# Shaping a nanobody against the chaperone Skp

The surface covered by this nanobody is mostly helical, with hydrophobic side chains lying among glutamines and a few charged residues, and it takes in a short stretch of loop. It belongs to Skp from Mucilaginibacter, a periplasmic chaperone for outer membrane proteins. Every structure and every effect on binding described here is predicted by computation, not measured.

Target sequence: MRKLFKVTLLALSLLFVGKFSNAQSKIGYVDFQSIVSQMPEAKTIKPQIDAYQKQFVTQLTAMNNELQTKGKAFQDQSKTMTDAVKATKQAELQDLQKKMQDYQATAQQQVDAKSNELVKPVTDKARAAVNDVAKEKGVNYVLDSSQGSALLVSNDGTDLTASVKTKLGIK

Starting nanobody: QVQLAESGGGLVQPGGSLRLSCSASGGTDDIYVMGWYRQAPGKQRELVASIRNGIVVTTNYADSVKGRFTISRDNVEKRVYLEMNNLKPEDTAVYYCNAKEILGEYWGQGTQVTVSS

The predicted pose of the binder on its target:
């Protein structure tokens, strides 16, 4: 009875060891850039950024026109100005140019933030689809195989790209 | 899929000049940044110069090349150039063209620049 119970427990433990001996992490890969760029949501991003950008381009154009107008007026009138008036007008032109540079820098930061805001839900959706396909295929880690990625060799991994595209309803 | 082709690399003496060219083809309508990176043996790839088509066109240069290198772009041909003047041995590297879309990034195969006596 005791010896048979010990043999049975050892046999059960060997069955569990065999069951877990295949627990190596499985690695897949996906061309993430190809997936994201083909999503319908991705196609709306550029038009939205272009529309958002337009307000800043309009303001910078107006500021540049003011700089050109005042610069020309200064150039045309400078021979009849006192040194004090020249200094004041030069300071005004320099101030306007600095305001334009500061506005352009701030506007570019806002456009970049808007781009990131628009990109995030698209990449989040693609990432969720990658995760779902990885679970369905028993893959523990997925590497990006897009052009310029760190992935040099993928011979022993599973390519999930087609399955992820199917999950997202593309192609 | 965007494809990048570099040209203009070679061997040059210190103080010399080279002009690198990179052409972009295949689905290039959404490229908003193009630029040059370089990688010397045993070093990490580093930005050399970039040109961004944002609200206005802006350029960015590594400190080590400011005043010596000039980046320019031909928007019609989707081509970028790097004028490299007053070259130094420290500029020896493989130079890679890079292009960015909002949702993609692309690399050329590289062109060798060697600055040696």
């Amino acid at each position: 009875m005791r010896k048979l119970f010990k043999v049975t427990l050892l046999a059960l433990s060997l069955l569990f060891v065999g069951k877990f001996s295949n627990a190596q992490s499985k690695i897949g890969y996906v061309d993430f850039q190809s997936i994201v760029s083909q999503m319908p949501e991705a196609k709306t991003i550029k038009p939205q950024i272009d529309a958002y950008q337009k307000q800043f381009v309009t303001q910078l154009t107006a500021m540049n026109n003011e700089l050109q107008t005042k610069g020309k007026a200064f150039q045309d009138q400078s021979k009849t100005m006192t040194d004090a008036v020249k200094a004041t007008k030069q300071a005004e032109l320099q101030d306007l140019q600095k305001k334009m540079q500061d506005y352009q820098a701030t506007a570019q930061q806002q456009v970049d933030a808007k781009s990131n805001e628009l990109v995030k839900p698209v990449t989040d959706k693609a990432r969720a689809a990658v995760n779902d396909v990885a679970k369905e295929k028993g893959v523990n880690y997925v590497l990006d195989s897009s052009q310029g990625s760190a992935l040099l060799v993928s011979n022993d991994g599973t390519d999930l790209t087609a399955s992820v595209k199917t999950k997202l309803g593309i192609k | 899929q965007v494809q990048l082709a570099e040209s203009g690399g070679g061997l040059v003496q210190p103080g010399g000049s080279l002009r690198l060219s990179c052409s972009a083809s295949g689905g290039t309508d959404d490229i908003y940044v193009m630029g040059w990176y370089r990688q010397a043996p045993g070093k990490q790839r580093e930005l050399v110069a970039s040109i961004r088509n944002g609200i206005v066109v802006t350029t960015n240069y590594a400190d080590s090349v400011k005043g010596r290198f000039t980046i320019s772009r031909d928007n019609v041909e989707k081509r970028v150039y790097l004028e490299m003047n007053n070259l130094k041995p420290e500029d020896t590297a493989v130079y890679y063209c890079n292009a960015k879309e909002i949702l993609g990034e692309y690399w050329g195969q590289g062109t060798q620049v060697t600055v040696s006596s």

Residues are numbered sequentially along each chain, not by an antibody scheme. In the starting model, the binder's CDR1 rests Asp30 against target Lys46. In CDR2, Arg52 pairs with target Asp112, Val56 meets target Gln104, and Ile55 lies among target Phe56, Val57, Leu60, Ala107 and Val111. In CDR3, Ile102 and Leu103 cover a largely hydrophobic patch around target Ile45, while Tyr106 meets target Gln33 and Gln147. Backbone hydrogen bonds join binder Glu105 to target Gln33 and framework Trp107 to target Gln147.

Each trial makes one swap in the binder and is compared with the baseline, the best design up to that point.

## CDR1 and the middle of CDR3

What does p.Asp30Trp do in CDR1? It underperforms in silico, so Asp30 stays. The aspartate lies against target Lys46, where its negative charge should suit the lysine. Tryptophan removes that charge and adds a bulky ring, but the variant cannot be placed reliably on the target, so there are no new contacts to explain the result.

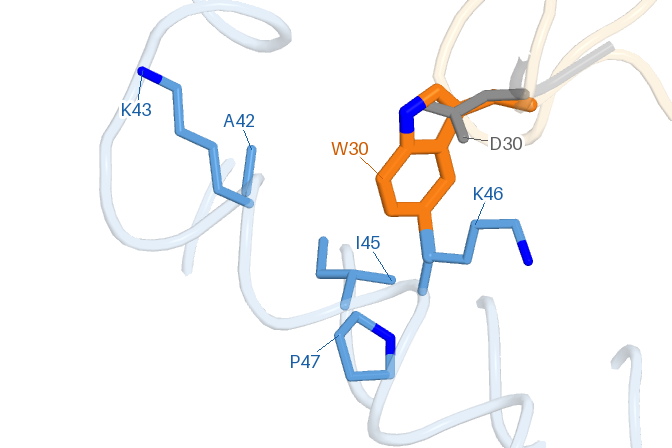
The p.Asp30Trp swap, with the old side chain in gray, the new one in orange, and target Ala42, Lys43, Ile45, Lys46 and Pro47 in blue. Each close-up shows one of several predicted models, with close polar atoms joined by dashes; the text goes by what most predictions agree on, which may be fewer bonds.

How does p.Gly104Val fare in CDR3? The swap is computed to be favorable and enters the baseline. Glycine only grazes target Gln33, whereas valine settles against it. A compact, branched side chain probably adds useful surface here and may also steady the loop. The design improves even though binder Tyr106 loses its close contact with target Gln147.

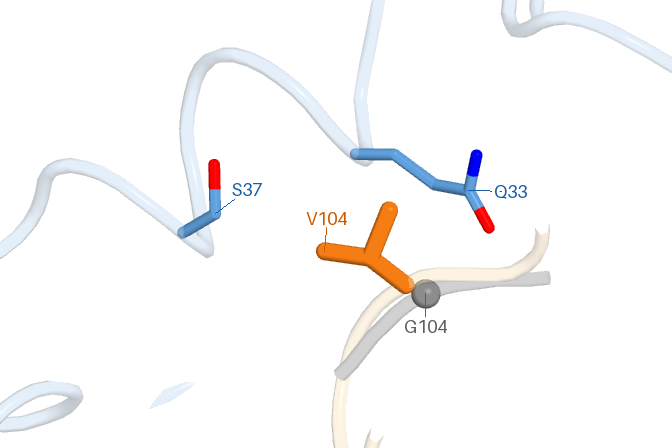
The p.Gly104Val swap beside target Gln33 and Ser37.

## CDR2 and the end of CDR3

What follows from p.Arg52Asn in CDR2? The variant underperforms the baseline in silico, and arginine is kept. Arg52 forms a salt bridge with target Asp112, while the shorter, uncharged asparagine merely brushes target Gln104. Nearby, binder Ile55 loses contact with target Phe56 and Ala107, along with its backbone hydrogen bond to Gln108. A new hydrogen bond from binder Thr58 to target Gln104 apparently cannot compensate. The salt bridge may therefore help position the whole loop.

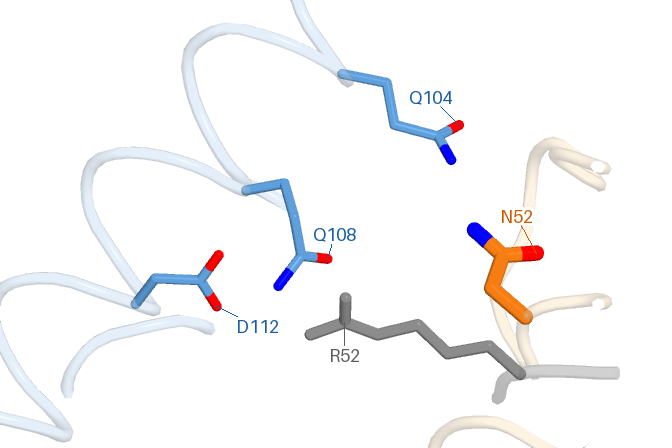
The p.Arg52Asn swap with target Gln104, Gln108 and Asp112.

How does CDR2 respond to p.Gly54Pro? This change is computed to be unfavorable and is dropped. Glycine has a faint contact with target Gln108, and proline has a similarly faint one with target Gln53. Binder Arg52 gains contact with Gln108, but binder Ile55 again loses its backbone hydrogen bond to that residue and its hold on target Phe56 and Ala107. Proline's ring restricts the backbone, and it plausibly displaces its neighbor while offering little contact of its own.

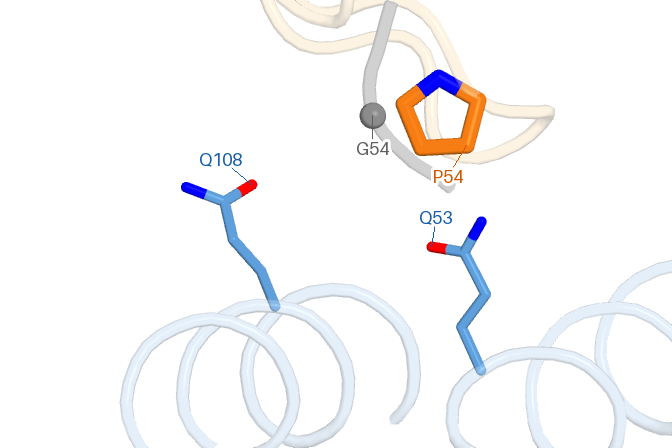
The p.Gly54Pro swap near target Gln53 and Gln108.

What is the effect of p.Tyr106Asn at the end of CDR3? It is computed to be about neutral, and the baseline keeps tyrosine. Both side chains only skim target Gln147, which suggests that the aromatic ring contributes little in this baseline. Binder Ile102 also loses contact with target Ile45, with no evident cost overall.

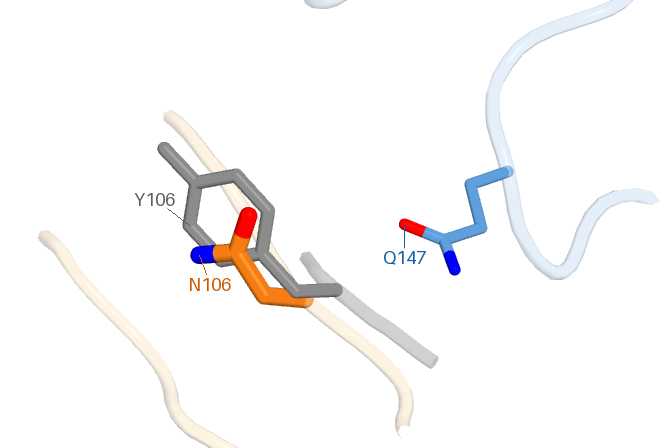
The p.Tyr106Asn swap next to target Gln147.

Back in CDR2, what comes of p.Ile55Val? The variant outperforms the baseline in silico and replaces it. Isoleucine lies against target Phe56, Ala107 and Val111. Valine, one carbon smaller, lies against target Gln53, Leu60, Ala107 and Gln108, and it preserves the backbone hydrogen bond to Gln108. Both residues are hydrophobic and branch close to the backbone, so the likely difference is that the shorter one seats more comfortably on these helices. The gain comes despite a lost contact between binder Ile102 and target Ile45.

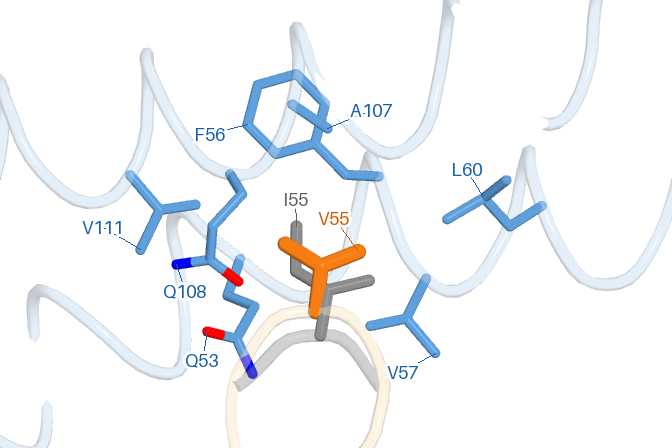
The p.Ile55Val swap among target Gln53, Phe56, Val57, Leu60, Ala107, Gln108 and Val111.

Where does p.Tyr106Phe in CDR3 leave the design? It performs about level with the baseline in silico, so tyrosine remains. Tyr106 now has no consistent contact with the target, and phenylalanine, which lacks the hydroxyl group, only just reaches target Gln147. Together with the asparagine trial, this suggests that the side chain at this position is peripheral.

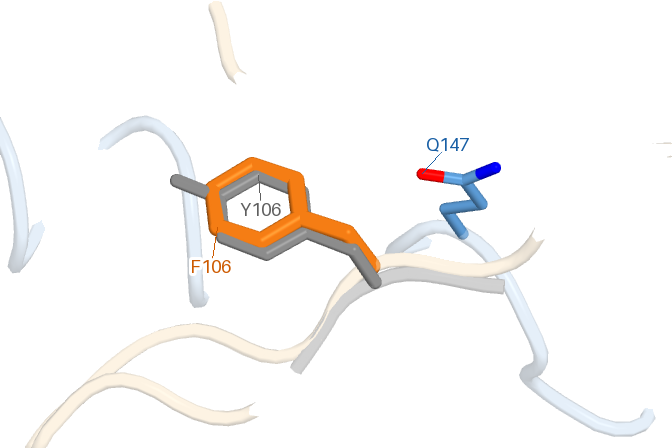
The p.Tyr106Phe swap with target Gln147.

What happens with p.Gly54Ala in CDR2? Alanine is computed to be unfavorable and is not carried forward. In the current baseline, Gly54 makes a backbone hydrogen bond to target Gln53. Alanine loses it and makes only glancing contact with Gln53 and Gln108, while binder Val55 loses its own backbone bond to Gln108. Val55 does gain contact with target Val111, as does binder Ile102 with target Ile45. The methyl group seems to disturb the loop's hydrogen bonding without reaching far enough to supply a substitute.

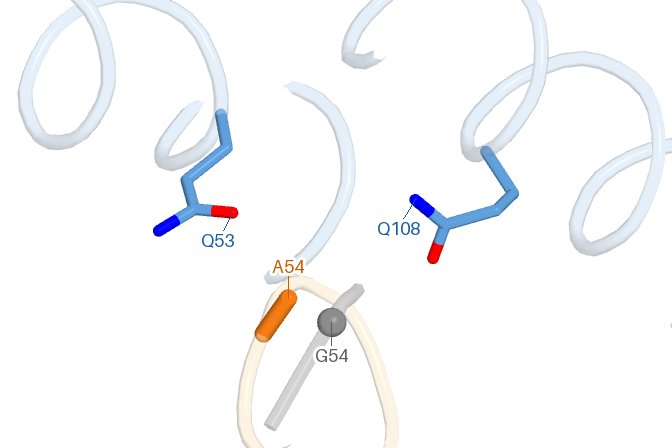
The p.Gly54Ala swap beside target Gln53 and Gln108.

## CDR3 around target Gln33 and Val36

How does p.Leu103Ile compare with the baseline? It underperforms in silico, and leucine stays. Leu103 sits against target Ala42 and Val119, and isoleucine adds Val36 and Ile45 to these. Meanwhile, binder Ile102 trades its contact with target Ile49 for one with Ile45. The contacts do not readily explain the loss. Branching nearer the backbone may fit this hydrophobic patch less well, even while touching more of it.

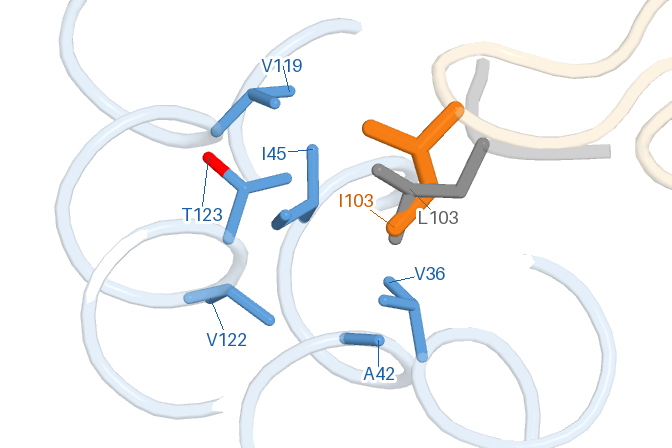
The p.Leu103Ile swap among target Val36, Ala42, Ile45, Val119, Val122 and Thr123.

One position along, what does p.Val104Leu bring? The swap is computed to be unfavorable, leaving valine in place. Leucine retains the contact with target Gln33 and extends to Ser37, and binder Ile102 gains contact with target Ile45. No lost contact accounts for the outcome. One possibility is that the longer, more flexible leucine supports the loop's shape less well than valine does.

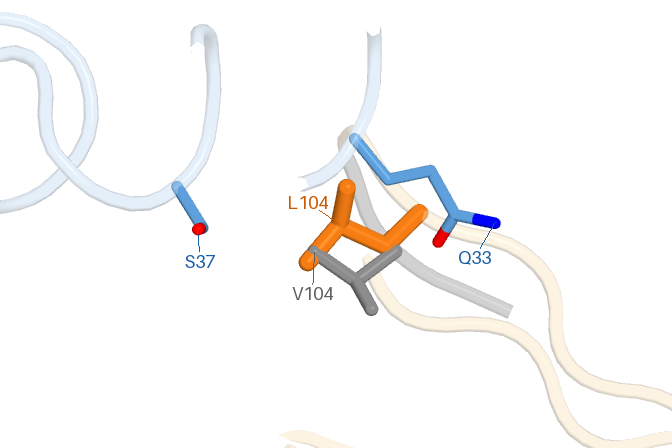
The p.Val104Leu swap near target Gln33 and Ser37.

And what of p.Val104Tyr at the same site? Tyrosine underperforms valine in silico and is set aside. It rests against target Gln33 as valine does, and over in CDR2, binder Val55 gains contact with target Val57. Again the contacts give no clear cause. Since valine does better than glycine, leucine and tyrosine, the position appears to favor a small, branched side chain.

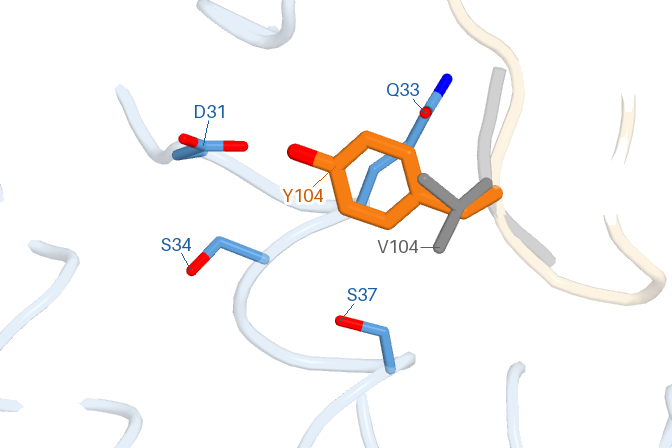
The p.Val104Tyr swap with target Asp31, Gln33, Ser34 and Ser37.

How does the design take p.Glu105His in CDR3? The result is essentially unchanged in silico, and glutamate is retained. Either residue makes a backbone hydrogen bond to target Gln33. A bond made through the main chain can survive a change of side chain, which probably explains why exchanging a carboxylate for an imidazole ring matters so little.

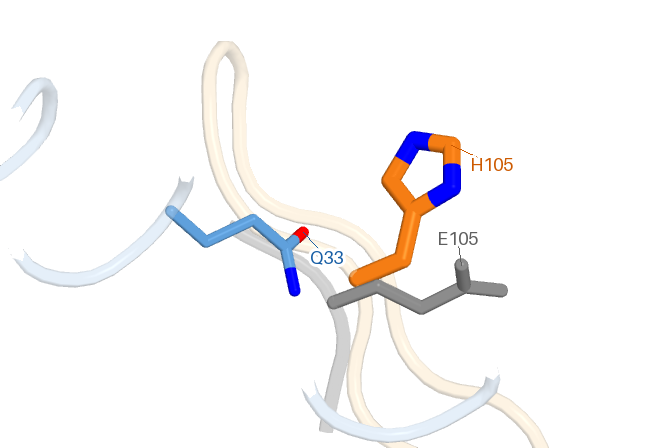
The p.Glu105His swap next to target Gln33.

What does p.Glu105Ser do there? It is computed to be roughly neutral, so the baseline stands. The small, uncharged serine keeps the same backbone hydrogen bond to target Gln33. With acidic, aromatic and small polar residues performing alike, this position seems to contribute mainly through its backbone.

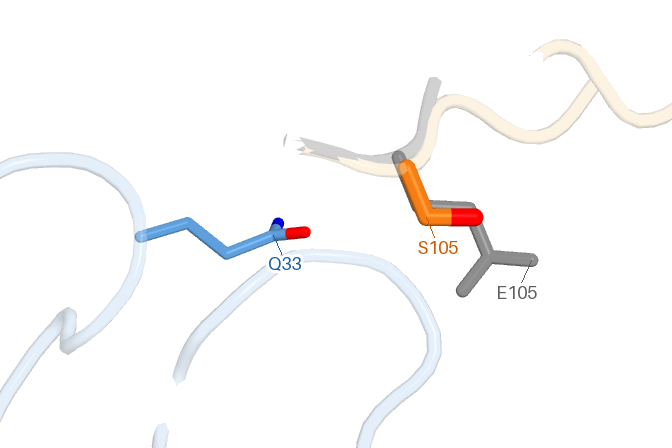
The p.Glu105Ser swap beside target Gln33.

## The helical surface under CDR2 and CDR3

How does p.Gly54Val play out in CDR2? Valine outperforms glycine in silico and joins the baseline. Glycine's backbone hydrogen bond goes to target Gln53, whereas valine's goes to Gln108, and its side chain lies against target Gln108 and Val111. Binder Val55 makes the opposite exchange, moving its backbone bond from Gln108 to Gln53. Both glutamines thus stay engaged while a hydrophobic contact is added. This may be what separates valine from proline and alanine, each of which costs the loop hydrogen bonding and makes little contact itself.

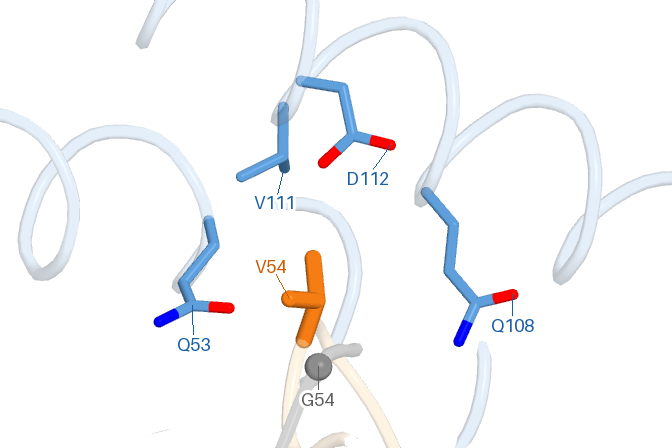
The p.Gly54Val swap with target Gln53, Gln108, Val111 and Asp112.

What results from p.Leu103Tyr in CDR3? The swap is computed to be strongly unfavorable, and leucine is kept. In this baseline, Leu103 nestles among target Val36, Ala42 and Val119. The tyrosine variant yields no dependable model of the complex, so its contacts are unknown. A reasonable inference is that a large, rigid ring with a polar tip cannot be accommodated at a hydrophobic site where even isoleucine falls short.

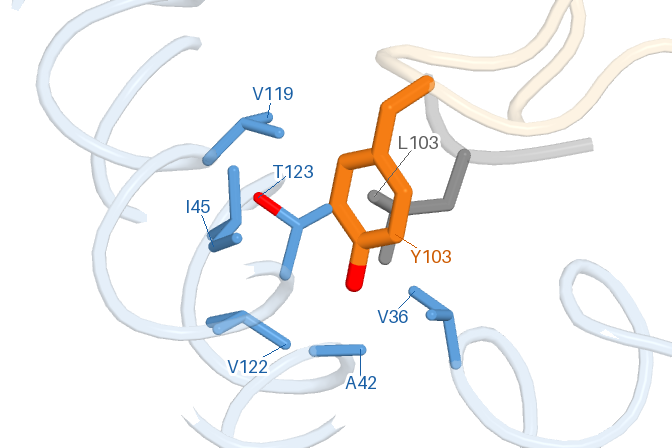
The p.Leu103Tyr swap shown with target Val36, Ala42, Ile45, Val119, Val122 and Thr123.

How does p.Ile102Arg fare at the neighboring CDR3 position? It outperforms the baseline in silico and is carried forward. Isoleucine contacts target Ile45. Arginine keeps that contact, also lies along target Ile49 and Ser115, and forms a hydrogen bond to Ser115. Its long hydrocarbon stem and polar tip probably suit this boundary between hydrophobic and polar surface, and no salt bridge appears. The neighbors may share in the benefit, as binder Leu103 gains contact with target Val122 and binder Val104 with target Ser37.

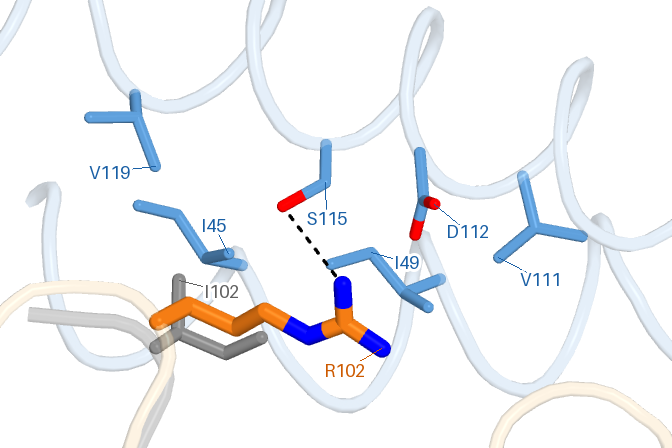
The p.Ile102Arg swap among target Ile45, Ile49, Val111, Asp112, Ser115 and Val119.

## The whole interface

The best design overall carries p.Gly54Val/p.Ile55Val/p.Ile102Arg/p.Gly104Val. It outperforms the starting nanobody in silico by a wide margin, and its interface is predicted with confidence.

Final nanobody: QVQLAESGGGLVQPGGSLRLSCSASGGTDDIYVMGWYRQAPGKQRELVASIRNVVVVTTNYADSVKGRFTISRDNVEKRVYLEMNNLKPEDTAVYYCNAKERLVEYWGQGTQVTVSS

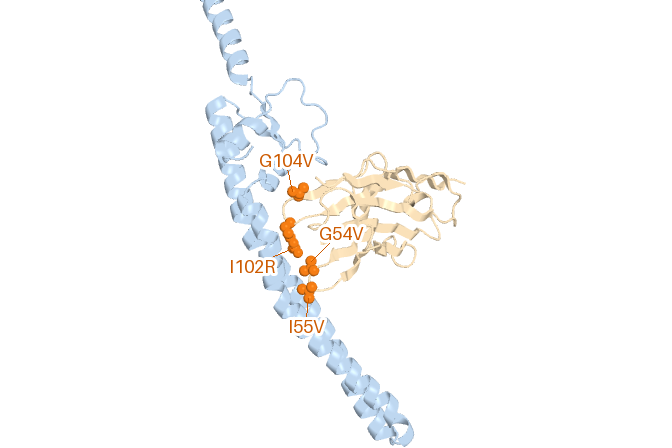
The final complex, with the target in pale blue, the binder in pale orange, and the side chains that differ from the start as orange spheres.

The predictions favor a binder that engages Skp chiefly through CDR2 and CDR3. In CDR2, they favor Arg52 for its salt bridge to target Asp112, and compact valines at positions 54 and 55. These cover the surface around target Phe56, Ala107 and Val111 while keeping backbone hydrogen bonds to Gln108 and Gln53.

In CDR3, they favor a long side chain with a polar tip at position 102, where arginine reaches target Ser115. They also favor leucine at 103, in the hydrophobic patch around target Ala42 and Val119, and valine at 104, against target Gln33 and Ser37. Binder positions 105 and 106 tolerate the side chains tried, and framework Trp107, which is never varied, meets the target loop at Gln147 and Gly148.

The predictions argue against tryptophan at binder position 30, asparagine at 52, proline or alanine at 54, leucine or tyrosine at 104, and isoleucine or especially tyrosine at 103. Touching more of this target is not enough, and the models appear to reward side chains of the appropriate shape that leave the loops' salt bridge and backbone hydrogen bonding in place.